The binder covers a stretch of β-sheet on its target, a DUF551 domain-containing protein from Actinomycetes. Valine, leucine and methionine side chains form a nonpolar patch there, bordered by acidic residues and an arginine-bearing loop. All structures described here are computed models of the target with the binder, and all outcomes are predictions drawn from them rather than measurements.

Target sequence: MSPRSGGLETSVLSEIVRRHDFPFPGGTFPVGLGAVVNRRVASGQSPALVVVHDDENDWLVGDGETDGDDSNLMVLHISHLVARDPCVGETATLPAGFVAWRSSMSDPWIIEPWMYPDDE

The starting minibinder has 71 residues and serves as the first running best: PRNFKGREFPDEDFSIDGKPIKKAKVSDQEGLIVVIDLIDESGKVQKRVNASGIKSPYDIFKTVIRALEAQ

Structure prediction before any mutation:
């Protein structure tokens, strides 16, 4: 979803970023839920293709490409990503310790156990 | 372990009680334990947190999220 009308320059990105207990009421991401997001995804340059709910009840969103160093990451409300792509909202029921990934925005999510790529 | 001391993480989405935070800075580190300052637009430290088990940049950003919850 493109912010062609400039709707994203409103104060949506300045909302308080918060973690929430899981499971979420109604199976939907809370508006204030913060995640660690790849900057390419956050800016809309890349699609959200990977959603992680890790063992510490934290959320990550990426495009499946290597994130590299910390310069490729930021904190963002997941609700901003759902507004651009409602299919991201389908991952709101993803259990802790799992990843949901897809090959493209039009493909279904595939769910499997998650492990961080480096040593544990 | 990686050394993050002195690293700064500018961000546009950080807020504490509605007050924008311009950056997070790792102001100290001992092994896997870091001290993170959340710094406002005037350069004032609005919040300081200690975190343990910091092995990667993901851990720093996850610590920032937790600090924002402690309102």
């Amino acid at each position: 979803m493109s912010p062609r009308s400039g709707g994203l320059e409103t104060s949506v990105l300045s909302e308080i970023v918060r973690r929430h207990d899981f499971p979420f009421p109604g199976g939907t991401f809370p508006v204030g839920l913060g995640a660690v997001v790849n900057r390419r995804v956050a800016s809309g340059q890349s699609p959200a293709l990977v959603v992680v709910h890790d063992d510490e009840n934290d959320w990550l969103v990426g495009d499946g490409e290597t994130d590299g160093d910390d310069s490729n990451l930021m904190v963002l409300h997941i609700s901003h990503l759902v507004a651009r792509d409602p299919c991201v909202g389908e991952t709101a029921t993803l259990p802790a310790g799992f990843v949901a990934w897809r090959s493209s925005m039009s493909d279904p999510w595939i769910i499997e156990p998650w492990m961080y790529p480096d040593d544990e | 372990p990686r050394n993050f001391k002195g690293r700064e993480f500018p961000d546009e989405d950080f807020s504490i009680d509605g007050k924008p935070i311009k950056k997070a800075k790792v102001s100290d580190q001992e092994g896997l334990i870091v001290v993170i300052d959340l710094i406002d637009e005037s350069g004032k430290v609005q919040k300081r947190v200690n975190a343990s088990g910091i092995k990667s940049p993901y851990d720093i950003f996850k610590t920032v999220i937790r600090a924002l919850e402690a309102q």

## Design 1: position 14

Binder phenylalanine 14, a loop residue resting on target Val75, is changed to proline. Predicted affinity falls sharply, and no reliable bound arrangement emerges. Proline removes the aromatic ring and constrains the backbone, and either effect could unseat the loop.

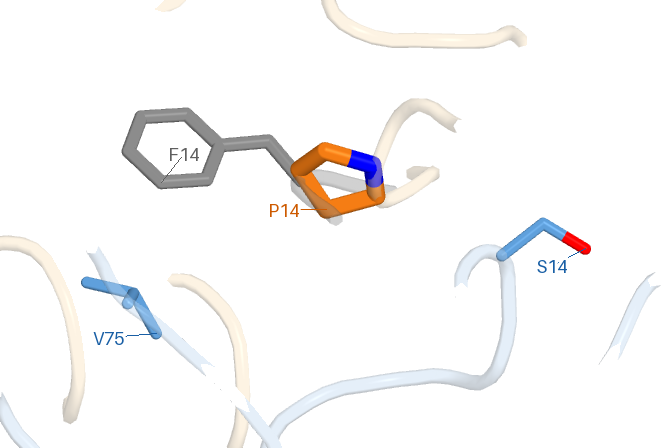
Phenylalanine 14 (old side chain, gray) to proline (new, orange) is overlaid on the earlier pose, with target Ser14 and Val75 in blue. The close-ups each come from a single predicted structure, whose polar contacts are dashed; some don't hold up in repeat predictions, and the text doesn't count them.

## Design 2: position 9

In the binder's first strand, phenylalanine 9, which lies against target Asp70, is changed to lysine. This is predicted to be strongly deleterious, leaving the binder without a convincing placement. Although lysine could in principle pair with the aspartate, the ring may provide packing that a flexible, charged chain cannot replace.

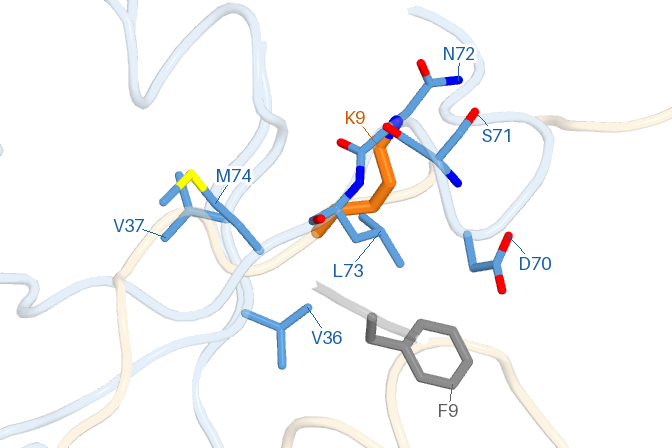
Phenylalanine 9 to lysine is overlaid on the earlier pose, near target Asp70, Leu73 and Met74.

## Design 3: positions 13 and 65

This design changes binder aspartate 13 to tyrosine and isoleucine 65 to asparagine. Asp13, in a loop, only grazes the target around His77, while helical Ile65 sits against target Arg19, Ala35 and Val75. Predicted affinity drops steeply, and the complex is poorly defined. A polar amide on the nonpolar patch is a plausible cause, but the two changes are not separated.

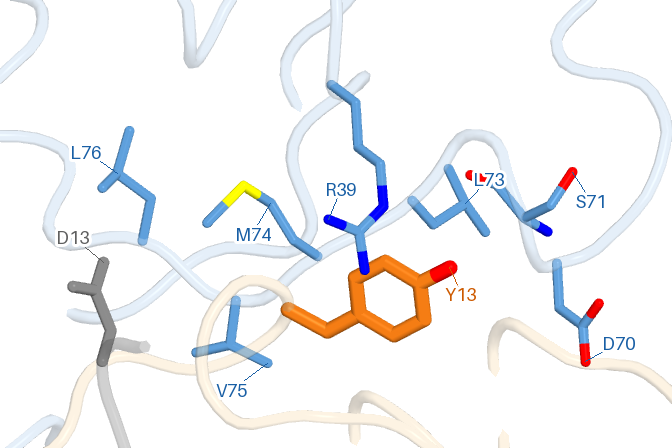
Aspartate 13 to tyrosine is overlaid on the earlier pose, near target Met74, Val75 and Leu76.

## Design 4: position 59

Aspartate 59, on the binder's helix and without a consistent target contact, is changed to glutamine. The change is predicted to be neutral and is not kept. Gln59 also finds no partner. Elsewhere, binder Arg66 loses its salt bridge to target Glu56, and binder Glu69 its hydrogen bond to the backbone of target Arg19, suggesting that neither link is essential.

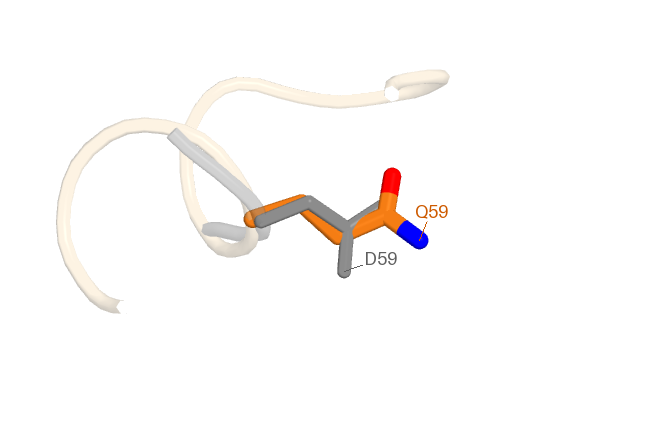
Aspartate 59 to glutamine is shown, with no target residue near enough to draw.

## Design 5: position 62

Binder lysine 62 is changed to tyrosine. From the helix, the lysine forms salt bridges with target Asp54, Glu56 and Asp58. A large fall in affinity is predicted, with no dependable binding mode. The uncharged ring probably cannot complement this acidic cluster.

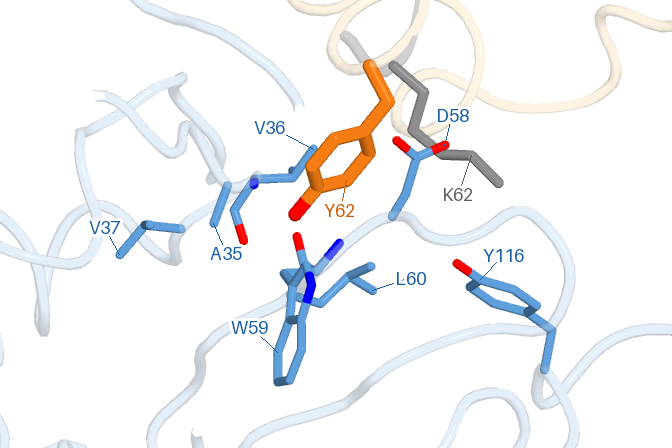
Lysine 62 to tyrosine is overlaid on the earlier pose, near target Asp58, Leu60 and Tyr116.

## Design 6: position 18

Glycine 18, in a binder loop with no lasting target contact, is changed to tryptophan. The effect is predicted to be strongly deleterious, and the binder cannot be placed reliably. Interface contacts do not explain this; the binder's own fold may need glycine's small size or flexibility.

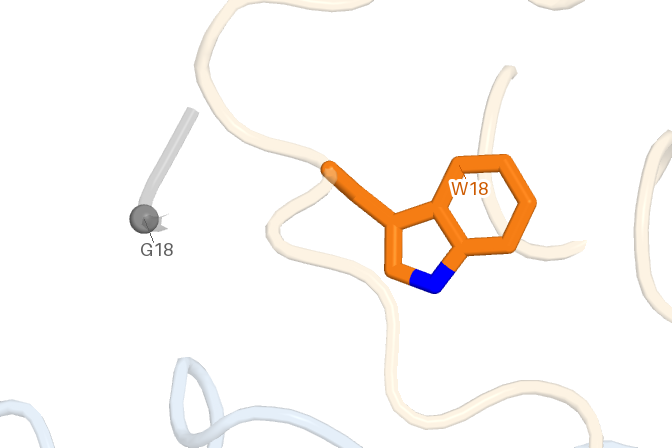
Glycine 18 to tryptophan is overlaid on the earlier pose, with no target residue near enough to draw.

## Design 7: position 69

On the binder's helix, glutamate 69 is changed to arginine. The glutamate lies against target Arg18 and Arg19 and hydrogen-bonds to the latter's backbone. Predicted affinity falls, and the bound arrangement becomes uncertain. Repulsion from the two target arginines is a likely reason.

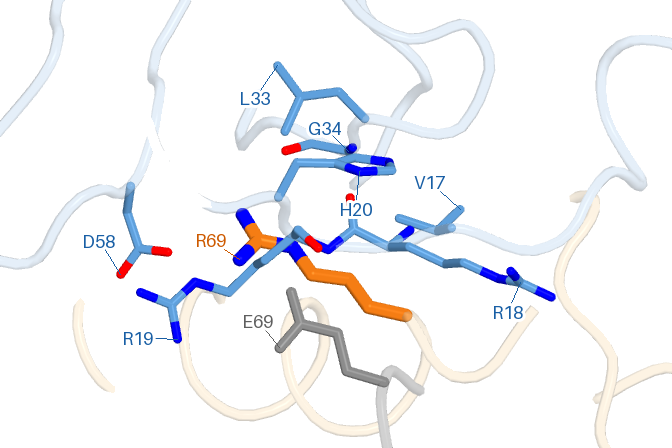
Glutamate 69 to arginine is overlaid on the earlier pose, near target Arg18, Arg19 and His20.

## Design 8: position 13

Binder aspartate 13, which skims target residues including Val75, His77 and His80, is changed to isoleucine. Predicted affinity is essentially unchanged, and the starting design remains the running best. Ile13 makes no persistent contact, and binder Pro10 loses a hydrogen bond to target Arg39. Position 13 appears to contribute little in this pose.

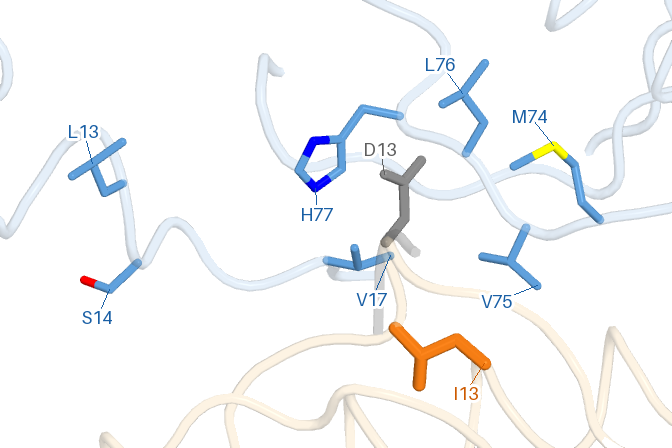
Aspartate 13 to isoleucine is shown with target Met74, Val75 and His77.

## Design 9: positions 11 and 66

The binder changes are aspartate 11 to asparagine and arginine 66 to lysine. Loop residue Asp11 brushes target Met74 and Val75; helical Arg66 pairs with target Glu56 and Asp58 but also presses against the like-charged Arg19. The pair is predicted to be neutral and is not carried forward. Neither new residue holds a target contact, so relief of repulsion may offset the lost salt bridges.

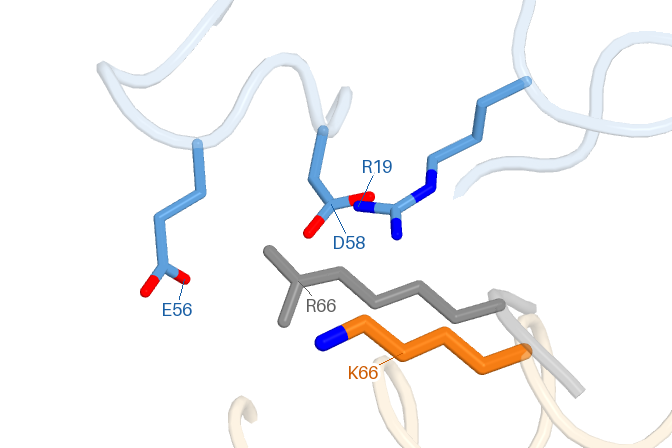
Arginine 66 to lysine is shown with target Arg19, Glu56 and Asp58.

## Design 10: position 65

Binder isoleucine 65, seated on target Arg19, Ala35 and Val75, is changed to histidine. This is predicted to be deleterious, and no well-defined complex results. As with the asparagine of design 3, a more polar side chain seems poorly suited to this largely aliphatic surface.

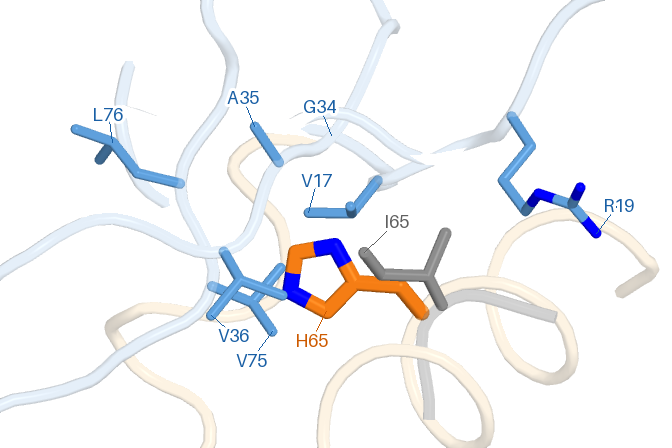
Isoleucine 65 to histidine is overlaid on the earlier pose, near target Arg19, Ala35 and Val75.

## Design 11: positions 50 and 61

This design changes binder asparagine 50 to threonine and phenylalanine 61 to leucine. Asn50, in the fourth strand, has no regular partner on the target, while helical Phe61 covers target Val36, Leu73, Met74 and Val75. Predicted affinity rises greatly, and both changes enter the running best.

Leu61 covers the same residues, but the binder shifts. Its Thr50 forms backbone hydrogen bonds with target Glu9 and Ser11, and its Pro10 trades the hydrogen bond to target Arg39 for backbone pairing with Val75. Binder Phe9 leaves target Asp70. The smaller leucine may let the binder settle more closely, and threonine favors strand geometry, but neither change can be credited alone.

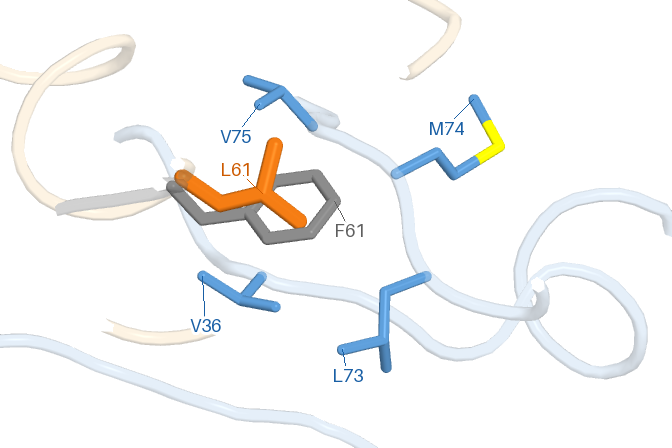
Phenylalanine 61 to leucine is shown with the old binder overlaid on the new pose, beside target Val36, Leu73, Met74 and Val75.

## Design 12: positions 14 and 52

The binder changes are phenylalanine 14 to aspartate and serine 52 to lysine. Phe14 now rests on target Gly34, Val75 and His77, while strand residue Ser52 lightly meets target Ser11, Val12 and Leu13. The combination is predicted to be strongly deleterious, with no credible placement. Replacing the ring with a charge beside Val75 is probably costly, although Lys52 may contribute.

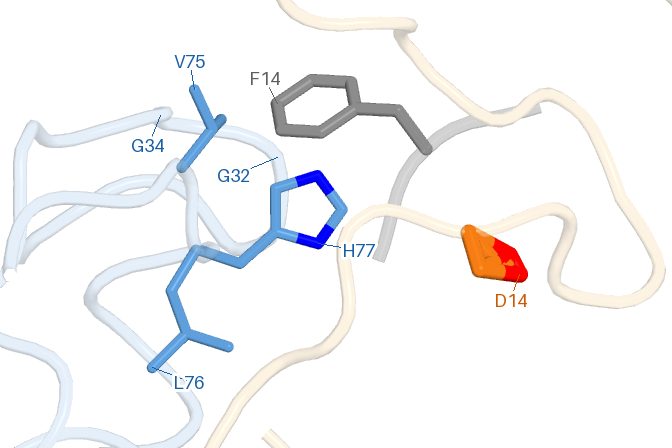
Phenylalanine 14 to aspartate is overlaid on the earlier pose, near target Gly34, Val75 and His77.

## Design 13: positions 51 and 62

Binder alanine 51 is changed to tyrosine, and lysine 62 to tyrosine. Ala51, in the fourth strand, has no sustained target contact, whereas Lys62 still engages the acidic cluster. Predicted affinity falls far below the running best, and the binding mode is unresolved. Given design 5, losing the lysine may suffice to explain this; the effect of Tyr51 is unknown.

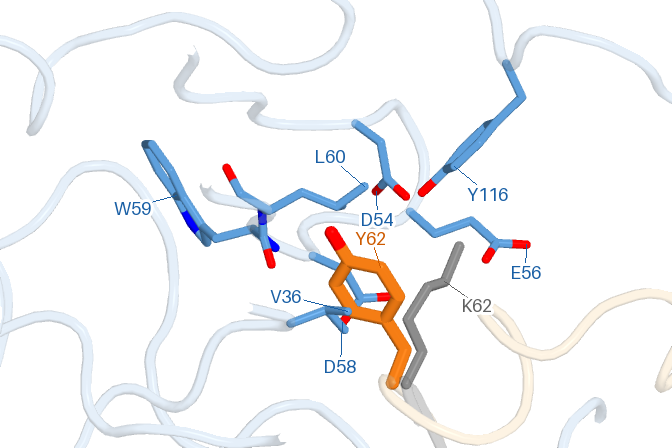
Lysine 62 to tyrosine is overlaid on the earlier pose, near target Asp54, Glu56 and Asp58.

## Design 14: position 62

Binder lysine 62, the partner of target Asp54, Glu56 and Asp58, is changed to asparagine. The predicted loss of affinity is large, and no reliable complex is obtained. Since a small amide and a large ring both fare badly, the missing feature is probably lysine's positive charge and its reach.

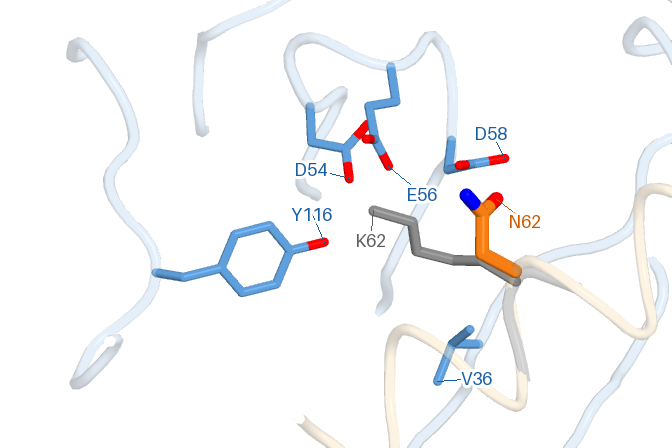
Lysine 62 to asparagine is overlaid on the earlier pose, near target Asp54, Glu56 and Asp58.

## Design 15: position 67

Alanine 67, on the binder's helix and just within reach of target Ile16, is changed to valine. This is predicted to be strongly beneficial and joins the running best. Val67 still only grazes Ile16, and binder Glu12 loses its packing against target Met74, so the contacts do not explain the gain. Better packing within the binder is one possibility.

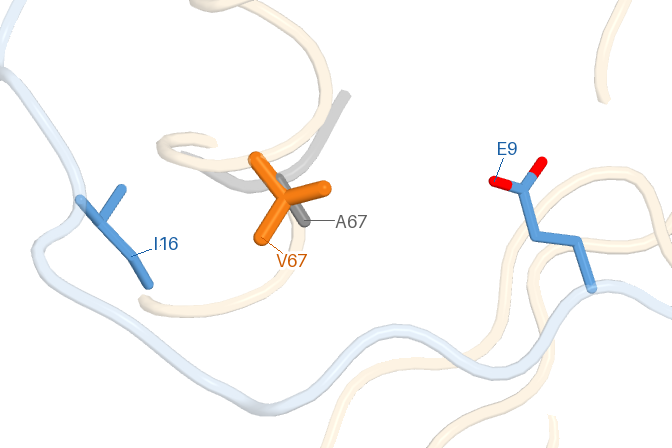
Alanine 67 to valine is shown with target Glu9 and Ile16.

## Design 16: position 14

Binder phenylalanine 14, spanning target Gly34, Val75 and His77, is changed to valine. Predicted affinity falls sharply. Val14 retains only a glancing contact with His77, the binder shifts, and its Ile65 separates from target Val36. Together with the proline and aspartate variants, this suggests that the site needs a large ring as well as nonpolar character.

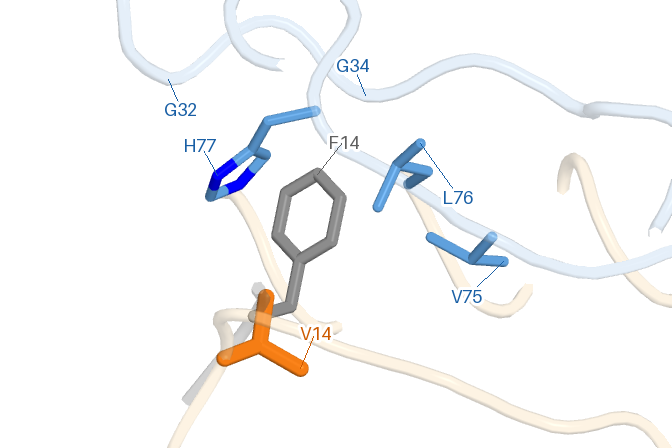
Phenylalanine 14 to valine is shown with target Gly34, Val75 and His77.

## Design 17: position 11

Binder aspartate 11, which in the running best lies against target Val75, is changed to valine. Predicted affinity rises, and the change is kept. Val11 maintains that contact, probably as a better match for a nonpolar neighbor than a carboxylate. Binder Arg2 and Arg7 gain hydrogen bonds to the backbone of target Asp69, and binder Glu12 returns to target Met74, although binder Asp13 loses packing against target His80.

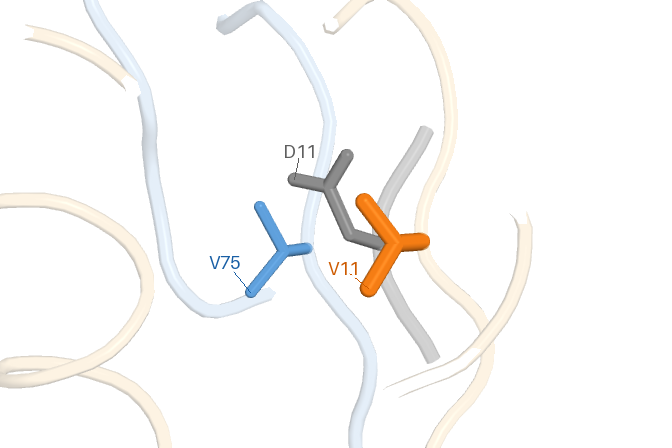
Aspartate 11 to valine is shown with target Val75.

## The best design and the target's preferences

Design 17 is the best overall, with a confidently modeled interface and a predicted affinity far above that of the start. It carries asparagine 50 to threonine, phenylalanine 61 to leucine, alanine 67 to valine and aspartate 11 to valine.

Final sequence: PRNFKGREFPVEDFSIDGKPIKKAKVSDQEGLIVVIDLIDESGKVQKRVTASGIKSPYDILKTVIRVLEAQ

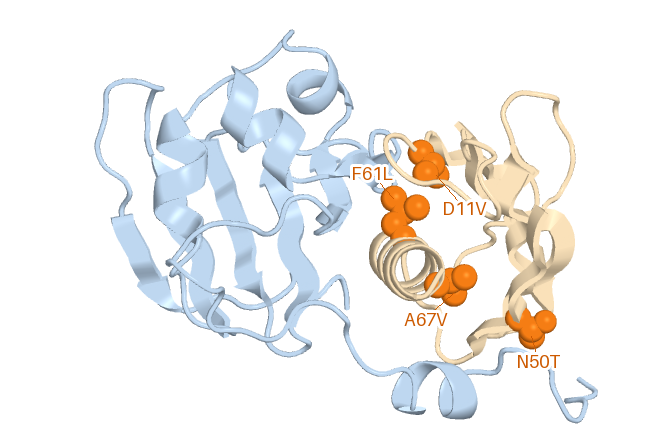
The final complex is shown with the target in pale blue, the binder in pale orange and the side chains that differ from the start as orange spheres.

The predictions favor nonpolar coverage of the sheet around target Val36 and Val75: aliphatic side chains at binder positions 61 and 65, a phenylalanine ring at 14 and valine at 11. Leu61 is favored in combination with Thr50, and in the final model the backbones of binder Pro10 and Glu12 pair with target Val75. At the rim, the models favor lysine at binder position 62, facing target Asp54, Glu56 and Asp58, and glutamate over arginine at 69, near target Arg19.

The predictions also favor binder Val67 and retaining Phe9 and Gly18, possibly for the sake of the fold, while positions 13, 59 and 66 tolerate the isoleucine, glutamine and lysine tried there. They disfavor removing the charge at 62, shrinking the side chain at 14 and placing polar groups on the central nonpolar patch.